The binder, a nanobody, covers a surface made of the target's N-terminal strand, a long loop and the helix that follows it. The target is an unannotated protein from the Terrabacteria group, or possibly one domain of it.

Target sequence: MITVVPVTSNVARVYPFQVLLPANATGLDLDSKAQAEQVRSISVDRLGASIGEVPHALMEELDEALRLHLAL

Starting nanobody: EVQLVESGGGVVQPGGSLRLSCAASGFSIINYNLYWYRQAAGIERELIASISTSGRADYVDSVKGRFTISRDNSENTMYLQMNSLRAEDTGLYYCAALLLTKEFILIYWGQGTLVTVSS

The predicted pose of the binder on its target:
Amino acid sequence: MITVVPVTSNVARVYPFQVLLPANATGLDLDSKAQAEQVRSISVDRLGASIGEVPHALMEELDEALRLHLAL
Amino acid sequence: EVQLVESGGGVVQPGGSLRLSCAASGFSIINYNLYWYRQAAGIERELIASISTSGRADYVDSVKGRFTISRDNSENTMYLQMNSLRAEDTGLYYCAALLLTKEFILIYWGQGTLVTVSS
Repeated sequence: MITVVPVTSNVARVYPFQVLLPANATGLDLDSKAQAEQVRSISVDRLGASIGEVPHALMEELDEALRLHLAL
Repeated sequence: EVQLVESGGGVVQPGGSLRLSCAASGFSIINYNLYWYRQAAGIERELIASISTSGRADYVDSVKGRFTISRDNSENTMYLQMNSLRAEDTGLYYCAALLLTKEFILIYWGQGTLVTVSS
């Protein structure tokens, strides 16, 4: 099973169903957010290199955000 | 075809040990954050251990000191060494692999291997 969650560096608002991805915790160049409410199948033909990490605490937040979205 | 396949589950007595494997095929784990989850019957799944691309590990309190997550990028496999097993550790154990980019998070999920700790 494959899950894909869009990420954006537009962090002006981070809703409860989204997860802030701080640059210093993830290694991304910019603070970003995972948009769990937009979870879907996308093309993975171009996976690219990993540029960040998702520490245990952020993975727990992502799990909860996905759970909230699917419960709705 | 991309797959994560868990193995090493089984029946063990309290105090015993098991080593779980999560073998990846169709992609290299080197760039992926890796995770172990478990799910007991009737309970939501629980993230119990994580290991970063650089090998830094983290655990929930209930398994810390008893479980060890590790990765072997040359064998494309992640492991969970489980010692001092308790009845409460019974459940379906499964792995996940996460790729983080600027544009998306991609997660592959395994199918699970059953661990039963019974006297």

Numbering runs sequentially along each chain, without an antibody scheme. At the start, the binder's CDR3 pairs with the target strand from M1 to V7, CDR1 and CDR2 gather around target E53, and framework residues meet the helix. Each mutant is built on the best design so far, called the working design, and compared with it. All structures and outcomes here are computed predictions, unverified by experiment.

## Mutant 1: T53R

Q: Binder T53, in CDR2, hydrogen-bonds to target E53. Would T53R disrupt binding?

A: No, predicted binding looks undisturbed. The arginine hydrogen-bonds to target S50 and rests against G52, but the bonds from binder positions 33, 53 and 54 to target V54 and E53 disappear. Gains and losses may cancel, and the edit is not kept.

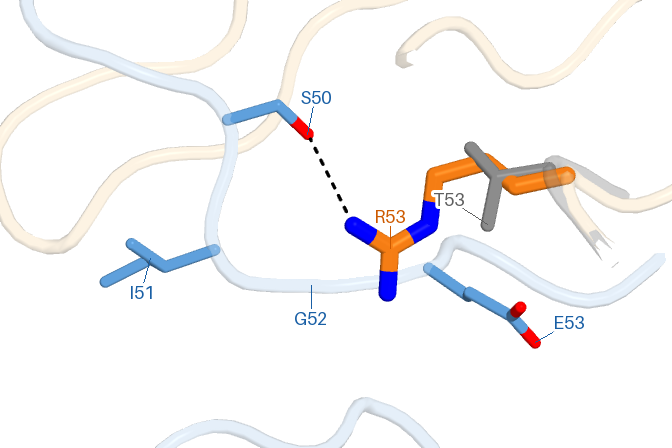
T53R beside target S50, I51, G52 and E53, with the old side chain gray, the new one orange and the target blue. The close-ups each come from a single predicted structure, whose polar contacts are dashed; only those that persist from model to model count as bonds in the text.

## Mutant 2: S52T+T53F+S54K

Q: In CDR2, S52 lies against target E53, while T53 and S54 hydrogen-bond to it. What's the verdict on S52T+T53F+S54K?

A: Neutral. Modelled binding is unchanged, and so is the working design. All three new residues touch target E53, with T52 supplying a hydrogen bond and F53 also covering target I51 and G52. Added packing may offset the lost polar contacts.

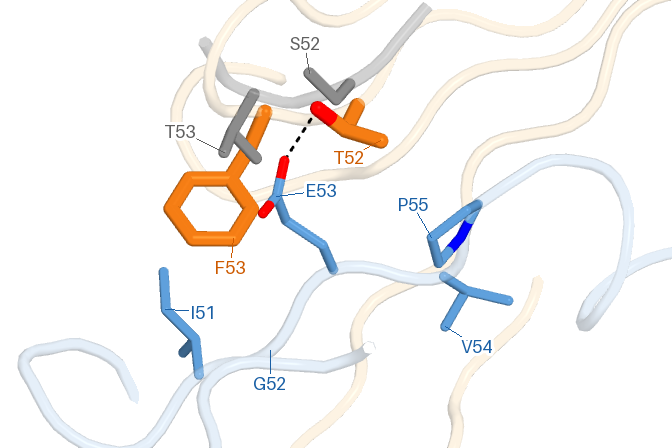
T53F and S52T beside target residues I51 to P55.

## Mutant 3: R56W

Q: CDR2's R56 only grazes target E53. Does R56W represent an improvement?

A: No, predicted binding is neither better nor worse. The tryptophan finds no lasting contact. Binder T53 engages target E53 more fully while binder S54 loses its bond there, apparently an even trade.

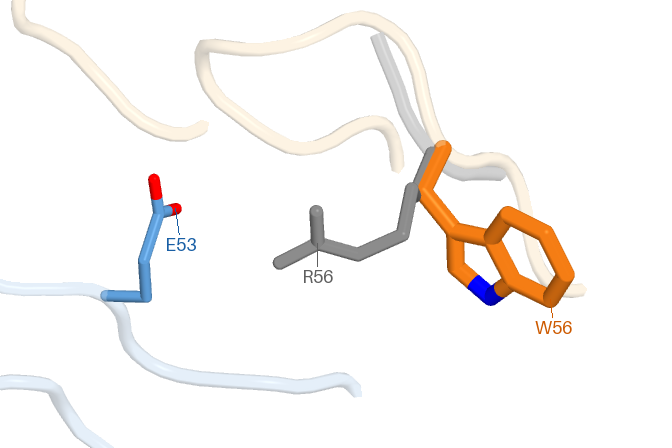
R56W with target E53.

## Mutant 4: R56H

Q: Would R56H, at the same CDR2 position on the fringe of target E53, disrupt binding?

A: No, binding looks undisturbed in the model. Histidine also makes no steady contact, and binder S54 again lets go of target E53. Position 56 seems to contribute little, and arginine stays.

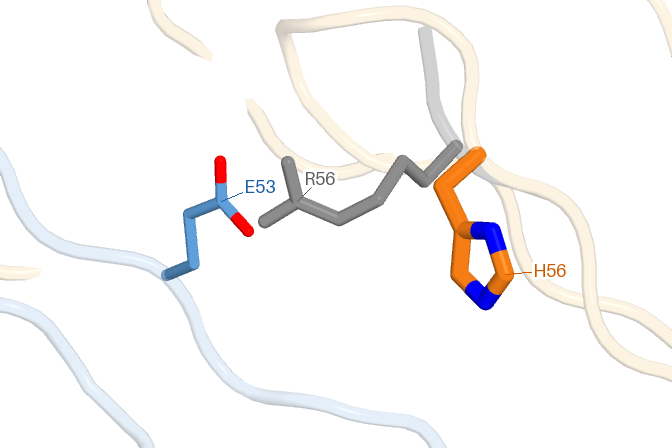
R56H with target E53.

## Mutant 5: S52P

Q: CDR2's S52 sits against target E53. What's the verdict on S52P?

A: Neutral, with predicted binding unchanged. Proline makes the same contact, which suggests that the serine hydroxyl is dispensable. The edit is not adopted.

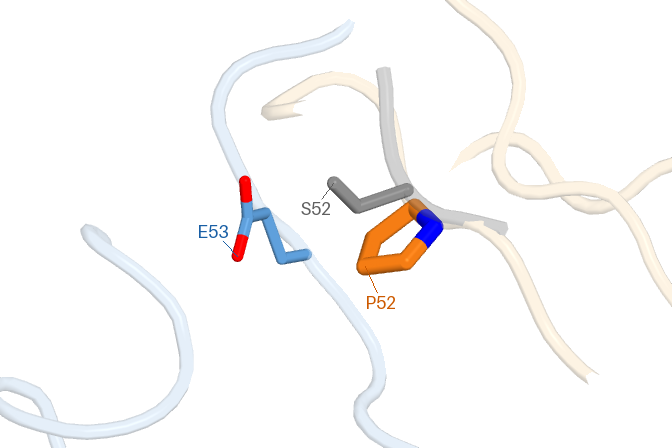
S52P with target E53.

## Mutant 6: I30S

Q: I30, in CDR1, has no stable contact with the target. Is I30S an improvement?

A: No, computed binding is about the same, so I30 remains. Serine makes no stable contact either, which probably explains why a change in size and polarity matters so little.

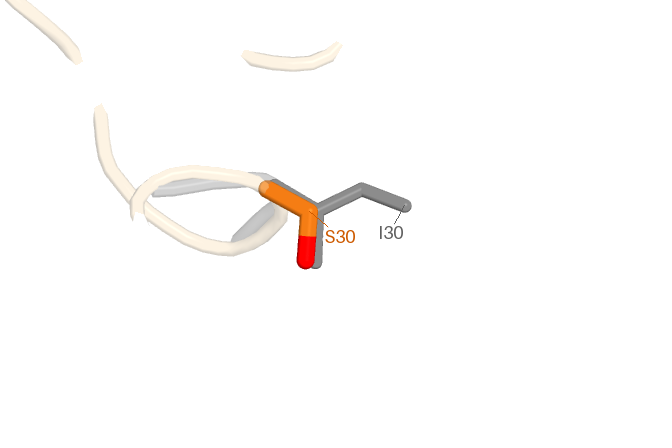
I30S, with no target residue near enough to draw.

## Mutant 7: T53R+L106T+Y108I

Q: Binder T53 hydrogen-bonds to target E53, and CDR3's L106 and Y108 rest on target V44 and I2, respectively. Would T53R+L106T+Y108I disrupt binding?

A: No, predicted binding holds steady. The new residues only brush the target, binder N33 loses its bond to target V54, and binder V2 picks up target I2. CDR3's backbone pairing may make the thinner packing tolerable. None of the edits is kept.

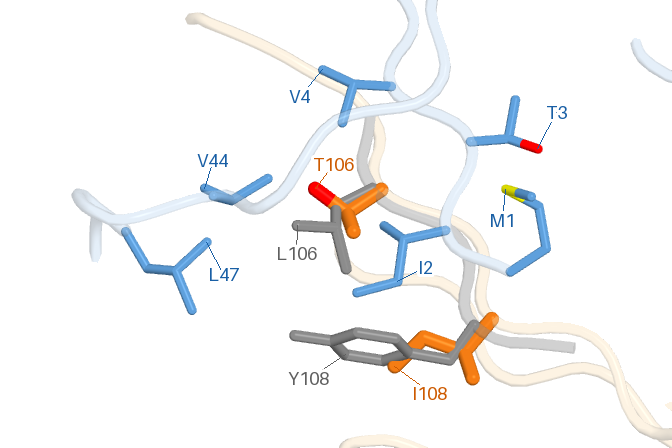
L106T and Y108I near target M1 to V4, V44 and L47.

## Mutant 8: I30R+N33D+F104Y

Q: In CDR1, I30 has no steady partner, while N33 touches target E53 and bonds to the backbone of V54. CDR3's F104 contacts target V4, I42 and L47. What's the verdict on I30R+N33D+F104Y?

A: Neutral for predicted binding, although the nanobody docks differently. D33 now hydrogen-bonds to target T8 and S9, Y104 lies on target S50 and E53, and R30 stays free. The shift obscures what each edit would do in the original pose, and the working design stands.

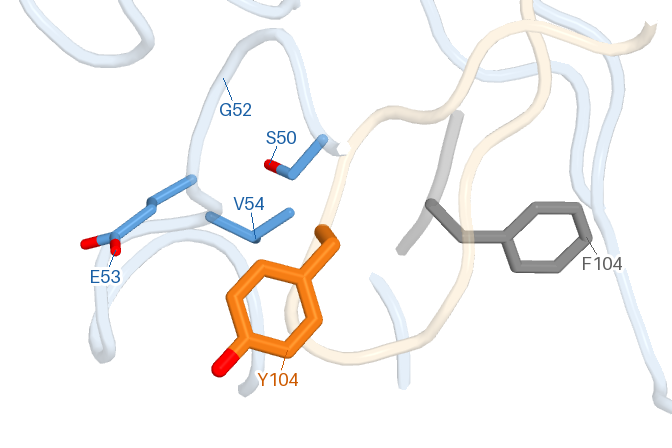
F104Y near target S50, G52, E53 and V54, with the old binder laid onto the new pose.

## Mutant 9: K102D

Q: K102, in CDR3, makes only glancing contact with target V7, T8 and L28. Does K102D represent an improvement?

A: Yes, a predicted improvement, and it enters the working design. D102 settles against target S50, and their backbones hydrogen-bond. Since it forms no salt bridge, the shorter, acidic side chain may help by letting CDR3 sit closer to the target loop.

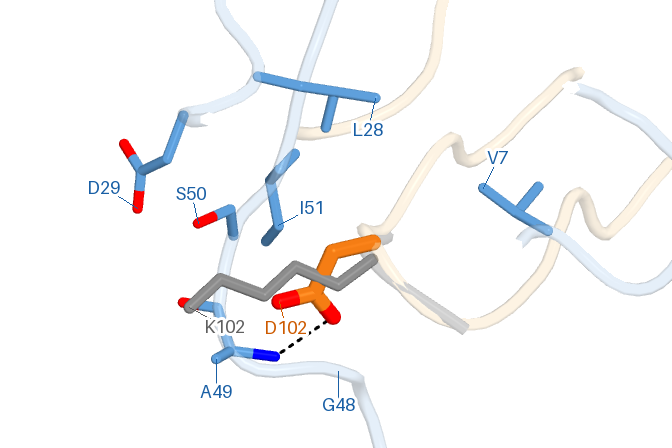
K102D among target V7, L28, D29 and G48 to I51.

## Mutant 10: L98N

Q: CDR3's L98 nestles against target V54 and M59. Would L98N disrupt binding?

A: Yes, binding is predicted to weaken, so leucine stays. Asparagine keeps target V54 but loses M59, and a new bond from the backbone of binder R45 to target R67 does not make up for it. A polar amide is probably a poor match for this hydrophobic patch.

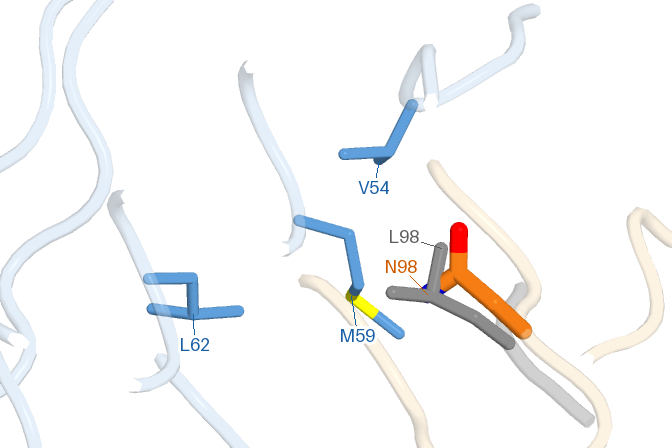
L98N beside target V54, M59 and L62.

## Mutant 11: T53R

Q: Binder T53 still hydrogen-bonds to target E53. What's the verdict on T53R now that the binder carries D102?

A: Favourable: predicted binding improves, and the edit is kept. Arginine lies along target I51 and hydrogen-bonds to the backbone of I51 and G52. The same edit is neutral without K102D, so the altered CDR3 may allow arginine a better approach to this loop.

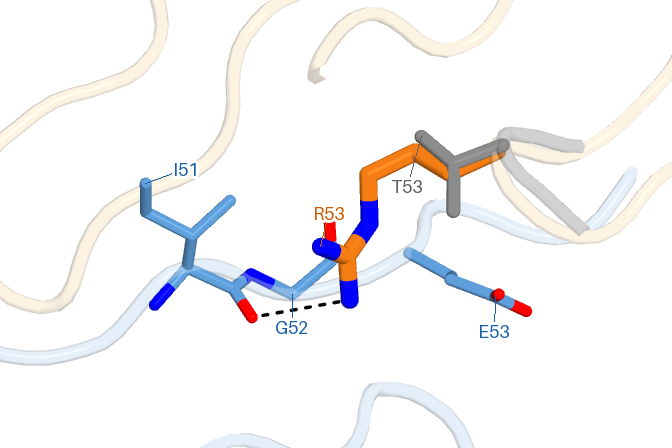
T53R beside target I51, G52 and E53.

## Mutant 12: S50H+E103Y+F104W

Q: Binder S50, in CDR2, hydrogen-bonds to target H56. In CDR3, E103 pairs with the backbone of target V7 and forms a salt bridge with R46, while F104 touches target V44 and L47. Is S50H+E103Y+F104W an improvement?

A: No, a large predicted regression, and it is discarded. H50 still touches target H56 but bonds to the backbone of V54 instead. Y103 keeps the backbone pairing but loses the salt bridge. W104 contacts target V4, P6 and V44 and bonds to the backbone of R46. The lost charge pair or the added bulk could be responsible, but no single edit can be blamed.

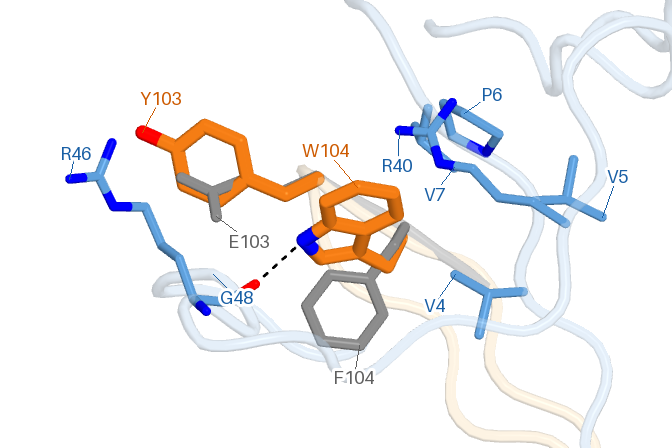
F104W and E103Y near target V4 to V7, R40, R46 and G48.

## Mutant 13: I30R+N31D+F104Y

Q: In CDR1, I30 is unengaged and N31 touches target I51. Binder F104 rests on target V44 and L47. Would I30R+N31D+F104Y disrupt binding?

A: Yes, modelled binding is weaker, and the edits are dropped. R30 finds no partner, D31 merely skims target S50, and Y104 contacts target V4 and L47. The backbone of binder L100 gains a bond to target S50, but the packing given up at I51 and V44 may count for more.

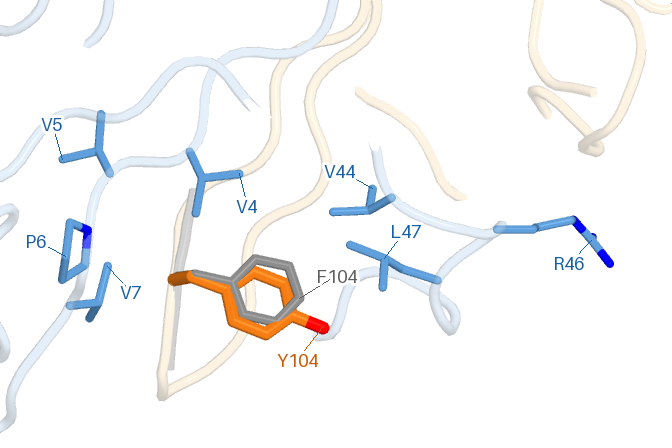
F104Y near target V4 to V7, V44, R46 and L47.

## Mutant 14: Y32F+N33M+F104Y

Q: In CDR1, Y32 lacks a steady contact, while N33 touches target E53 and bonds to the backbone of G52 and V54. Binder F104 sits on target V44 and L47. What's the verdict on Y32F+N33M+F104Y?

A: Favourable: computed binding improves, and all three edits carry forward. F32 reaches target L47, M33 stretches over target E53, V54 and P55, and Y104 touches target V4 while bonding to the backbone of G48. Binder N31 and R53 gain hydrogen bonds to the loop, though binder L100 loses some of its hold. A more hydrophobic CDR1 plausibly suits this surface, but its effect cannot be separated from that of Y104.

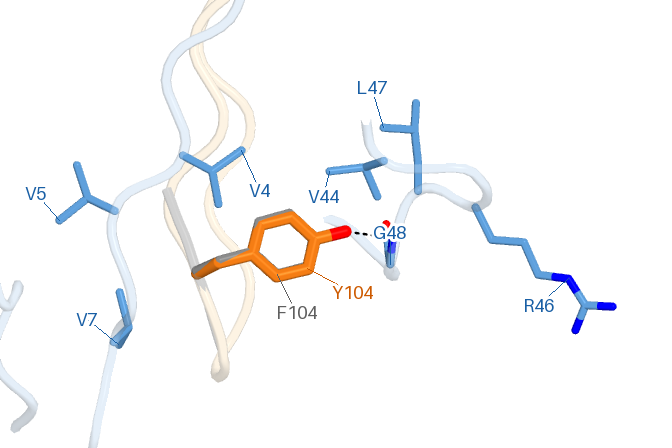
F104Y near target V4, V5, V7, V44 and R46 to G48.

## Mutant 15: S50N+D102T+I107P

Q: Binder S50 hydrogen-bonds to target H56. In CDR3, D102 now touches target I51, and I107 pairs with the backbone of target T3. Does S50N+D102T+I107P represent an improvement?

A: No, predicted binding is far worse, and the mutant is set aside. N50 and T102 preserve their predecessors' contacts, but P107 hardly meets target T3. Proline has no backbone NH to donate, so broken strand pairing is the likeliest cause, although that edit is not tested alone.

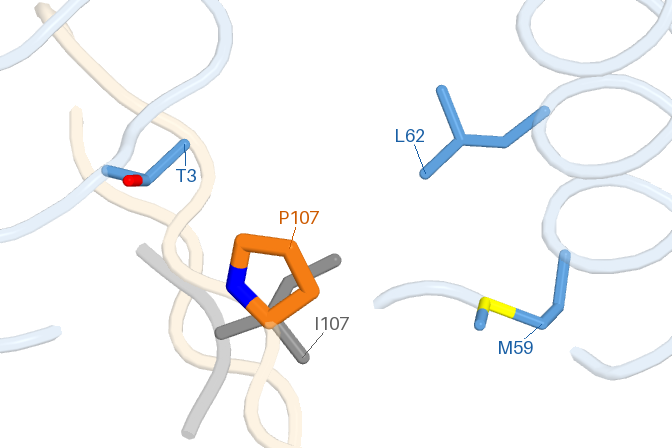
I107P near target T3, M59 and L62.

## Mutant 16: R53K+L106V+Y108L

Q: Binder R53 hydrogen-bonds to target S50 and forms a salt bridge with E53. In CDR3, L106 contacts target I2, V4 and V44, and Y108 covers target I2. Would R53K+L106V+Y108L disrupt binding?

A: Yes, severely in the model, so the working design stands. K53 still hydrogen-bonds with target G52 and E53 but loses the salt bridge and the bond to target S50. V106 only grazes the target, while L108 keeps target I2. Losing arginine's branched polar tip and leucine's reach may both contribute.

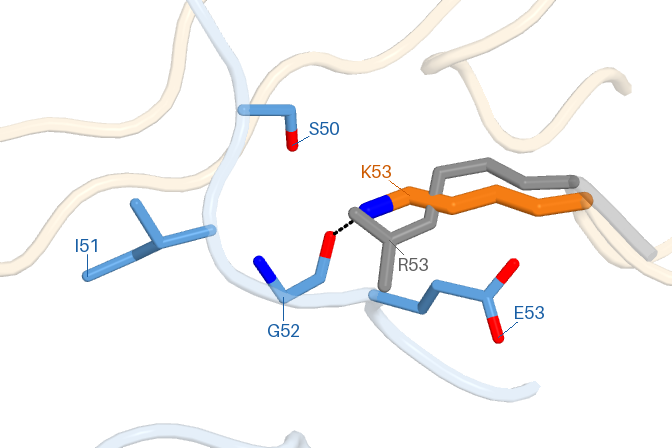
R53K beside target S50 to E53.

## Mutant 17: Y35H

Q: CDR1's Y35 hydrogen-bonds to the backbone of target V54 and leans on M59. What's the verdict on Y35H?

A: Unfavourable, with much weaker predicted binding, so tyrosine stays. Histidine keeps target M59 but loses the hydrogen bond, probably because it is too short. Binder M33, L99 and L106 also shed contacts, suggesting that Y35 steadies the wider interface.

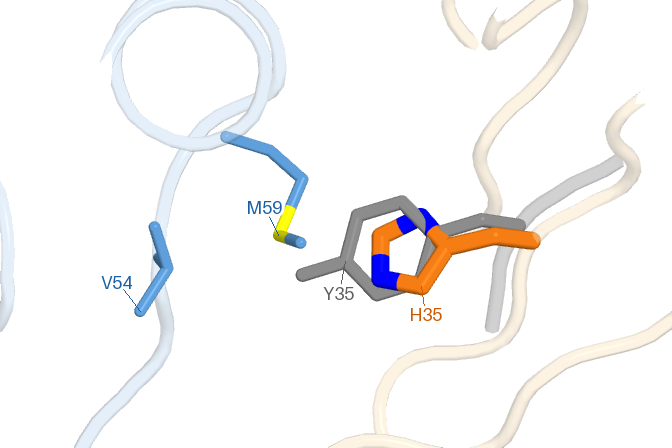
Y35H beside target V54 and M59.

## Mutant 18: Y104I

Q: CDR3's Y104 touches target V4 and bonds to the backbone of G48. Is Y104I an improvement?

A: No, a large regression in computed binding, and it is rejected. Isoleucine retains target V4 but has no hydroxyl to offer G48. Binder N31, F32 and R53 lose loop contacts even as L100 and D102 gain some. Tyrosine may be needed here to bridge the target's strand and loop.

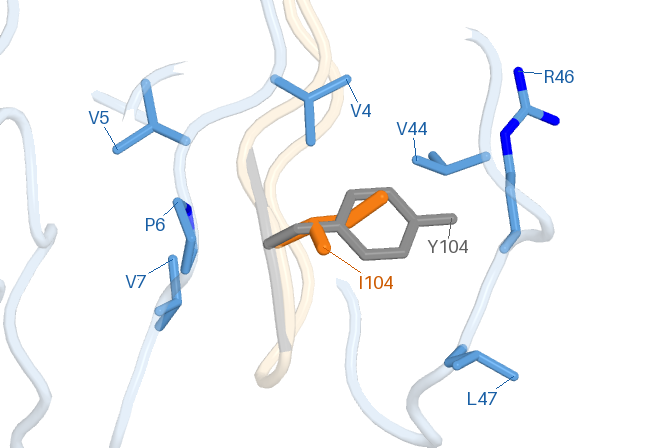
Y104I near target V4 to V7, V44, R46 and L47.

## Mutant 19: I30R+N31D+D58T

Q: Binder I30 has no steady contact, the backbone of N31 bonds to target S50, and CDR2's D58 lies against target H56. Would I30R+N31D+D58T disrupt binding?

A: No, it is predicted to enhance binding, and the edits are kept. D31 retains the backbone bond and adds packing against target S50, T58 stays on target H56, and R30 remains free. The closer fit at position 31 or the redistributed charge may help. Since I30R and N31D also appear in mutant 13, the different outcome could reflect either D58T or the reshaped CDR1.

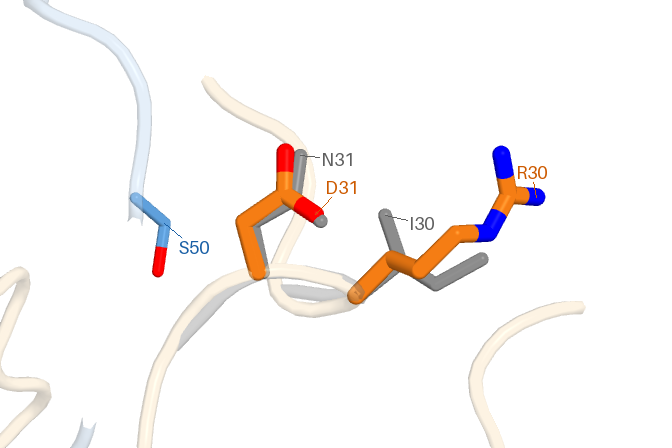
N31D and I30R with target S50.

## What the target wants

The best design is mutant 19, which carries I30R+N31D+Y32F+N33M+T53R+D58T+K102D+F104Y relative to the start and is predicted to bind far better.

Its sequence: EVQLVESGGGVVQPGGSLRLSCAASGFSIRDFMLYWYRQAAGIERELIASISRSGRATYVDSVKGRFTISRDNSENTMYLQMNSLRAEDTGLYYCAALLLTDEYILIYWGQGTLVTVSS

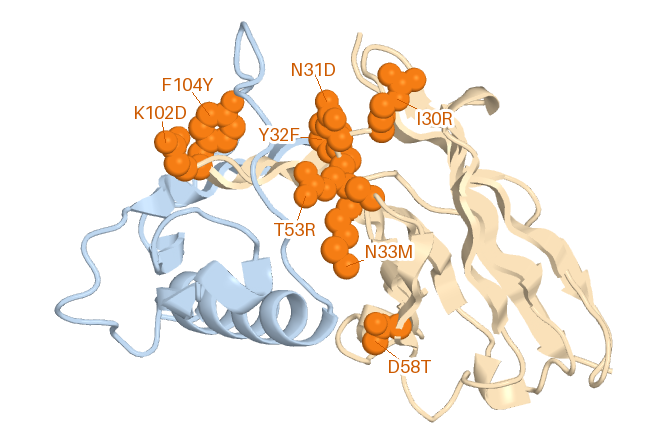
The whole final complex, with the target pale blue, the binder pale orange and the side chains that differ from the start as orange spheres.

Along the target's N-terminal strand, the predictions favor unbroken backbone pairing, with binder E103, I105, I107 and W109 meeting target V7, V5, T3 and M1. Binder L106 adds hydrophobic cover alongside.

Where the target's loop meets its helix, they favor a hydrophobic side chain at binder position 98 and a tyrosine at 35, long enough to bond to the backbone of target V54. Framework residues Y37, E44 and R45 supply polar partners for target D63 and R67, though no mutant tests them.

On the loop itself, the preferences depend on context. Aspartate is favored at binder position 102, and arginine at 53 once that aspartate is present. Tyrosine at 104 does well alongside hydrophobic F32 and M33. Binder positions 30, 52 and 56 appear tolerant when edited singly in the starting design.

The predictions argue against a polar residue at binder position 98 and against shorter replacements for Y35 or Y104. Less certainly, because the edits come in groups, they also disfavor proline in the paired strand, trimming R53 and L106 in the refined interface, and placing bulky rings at positions 50, 103 and 104 together.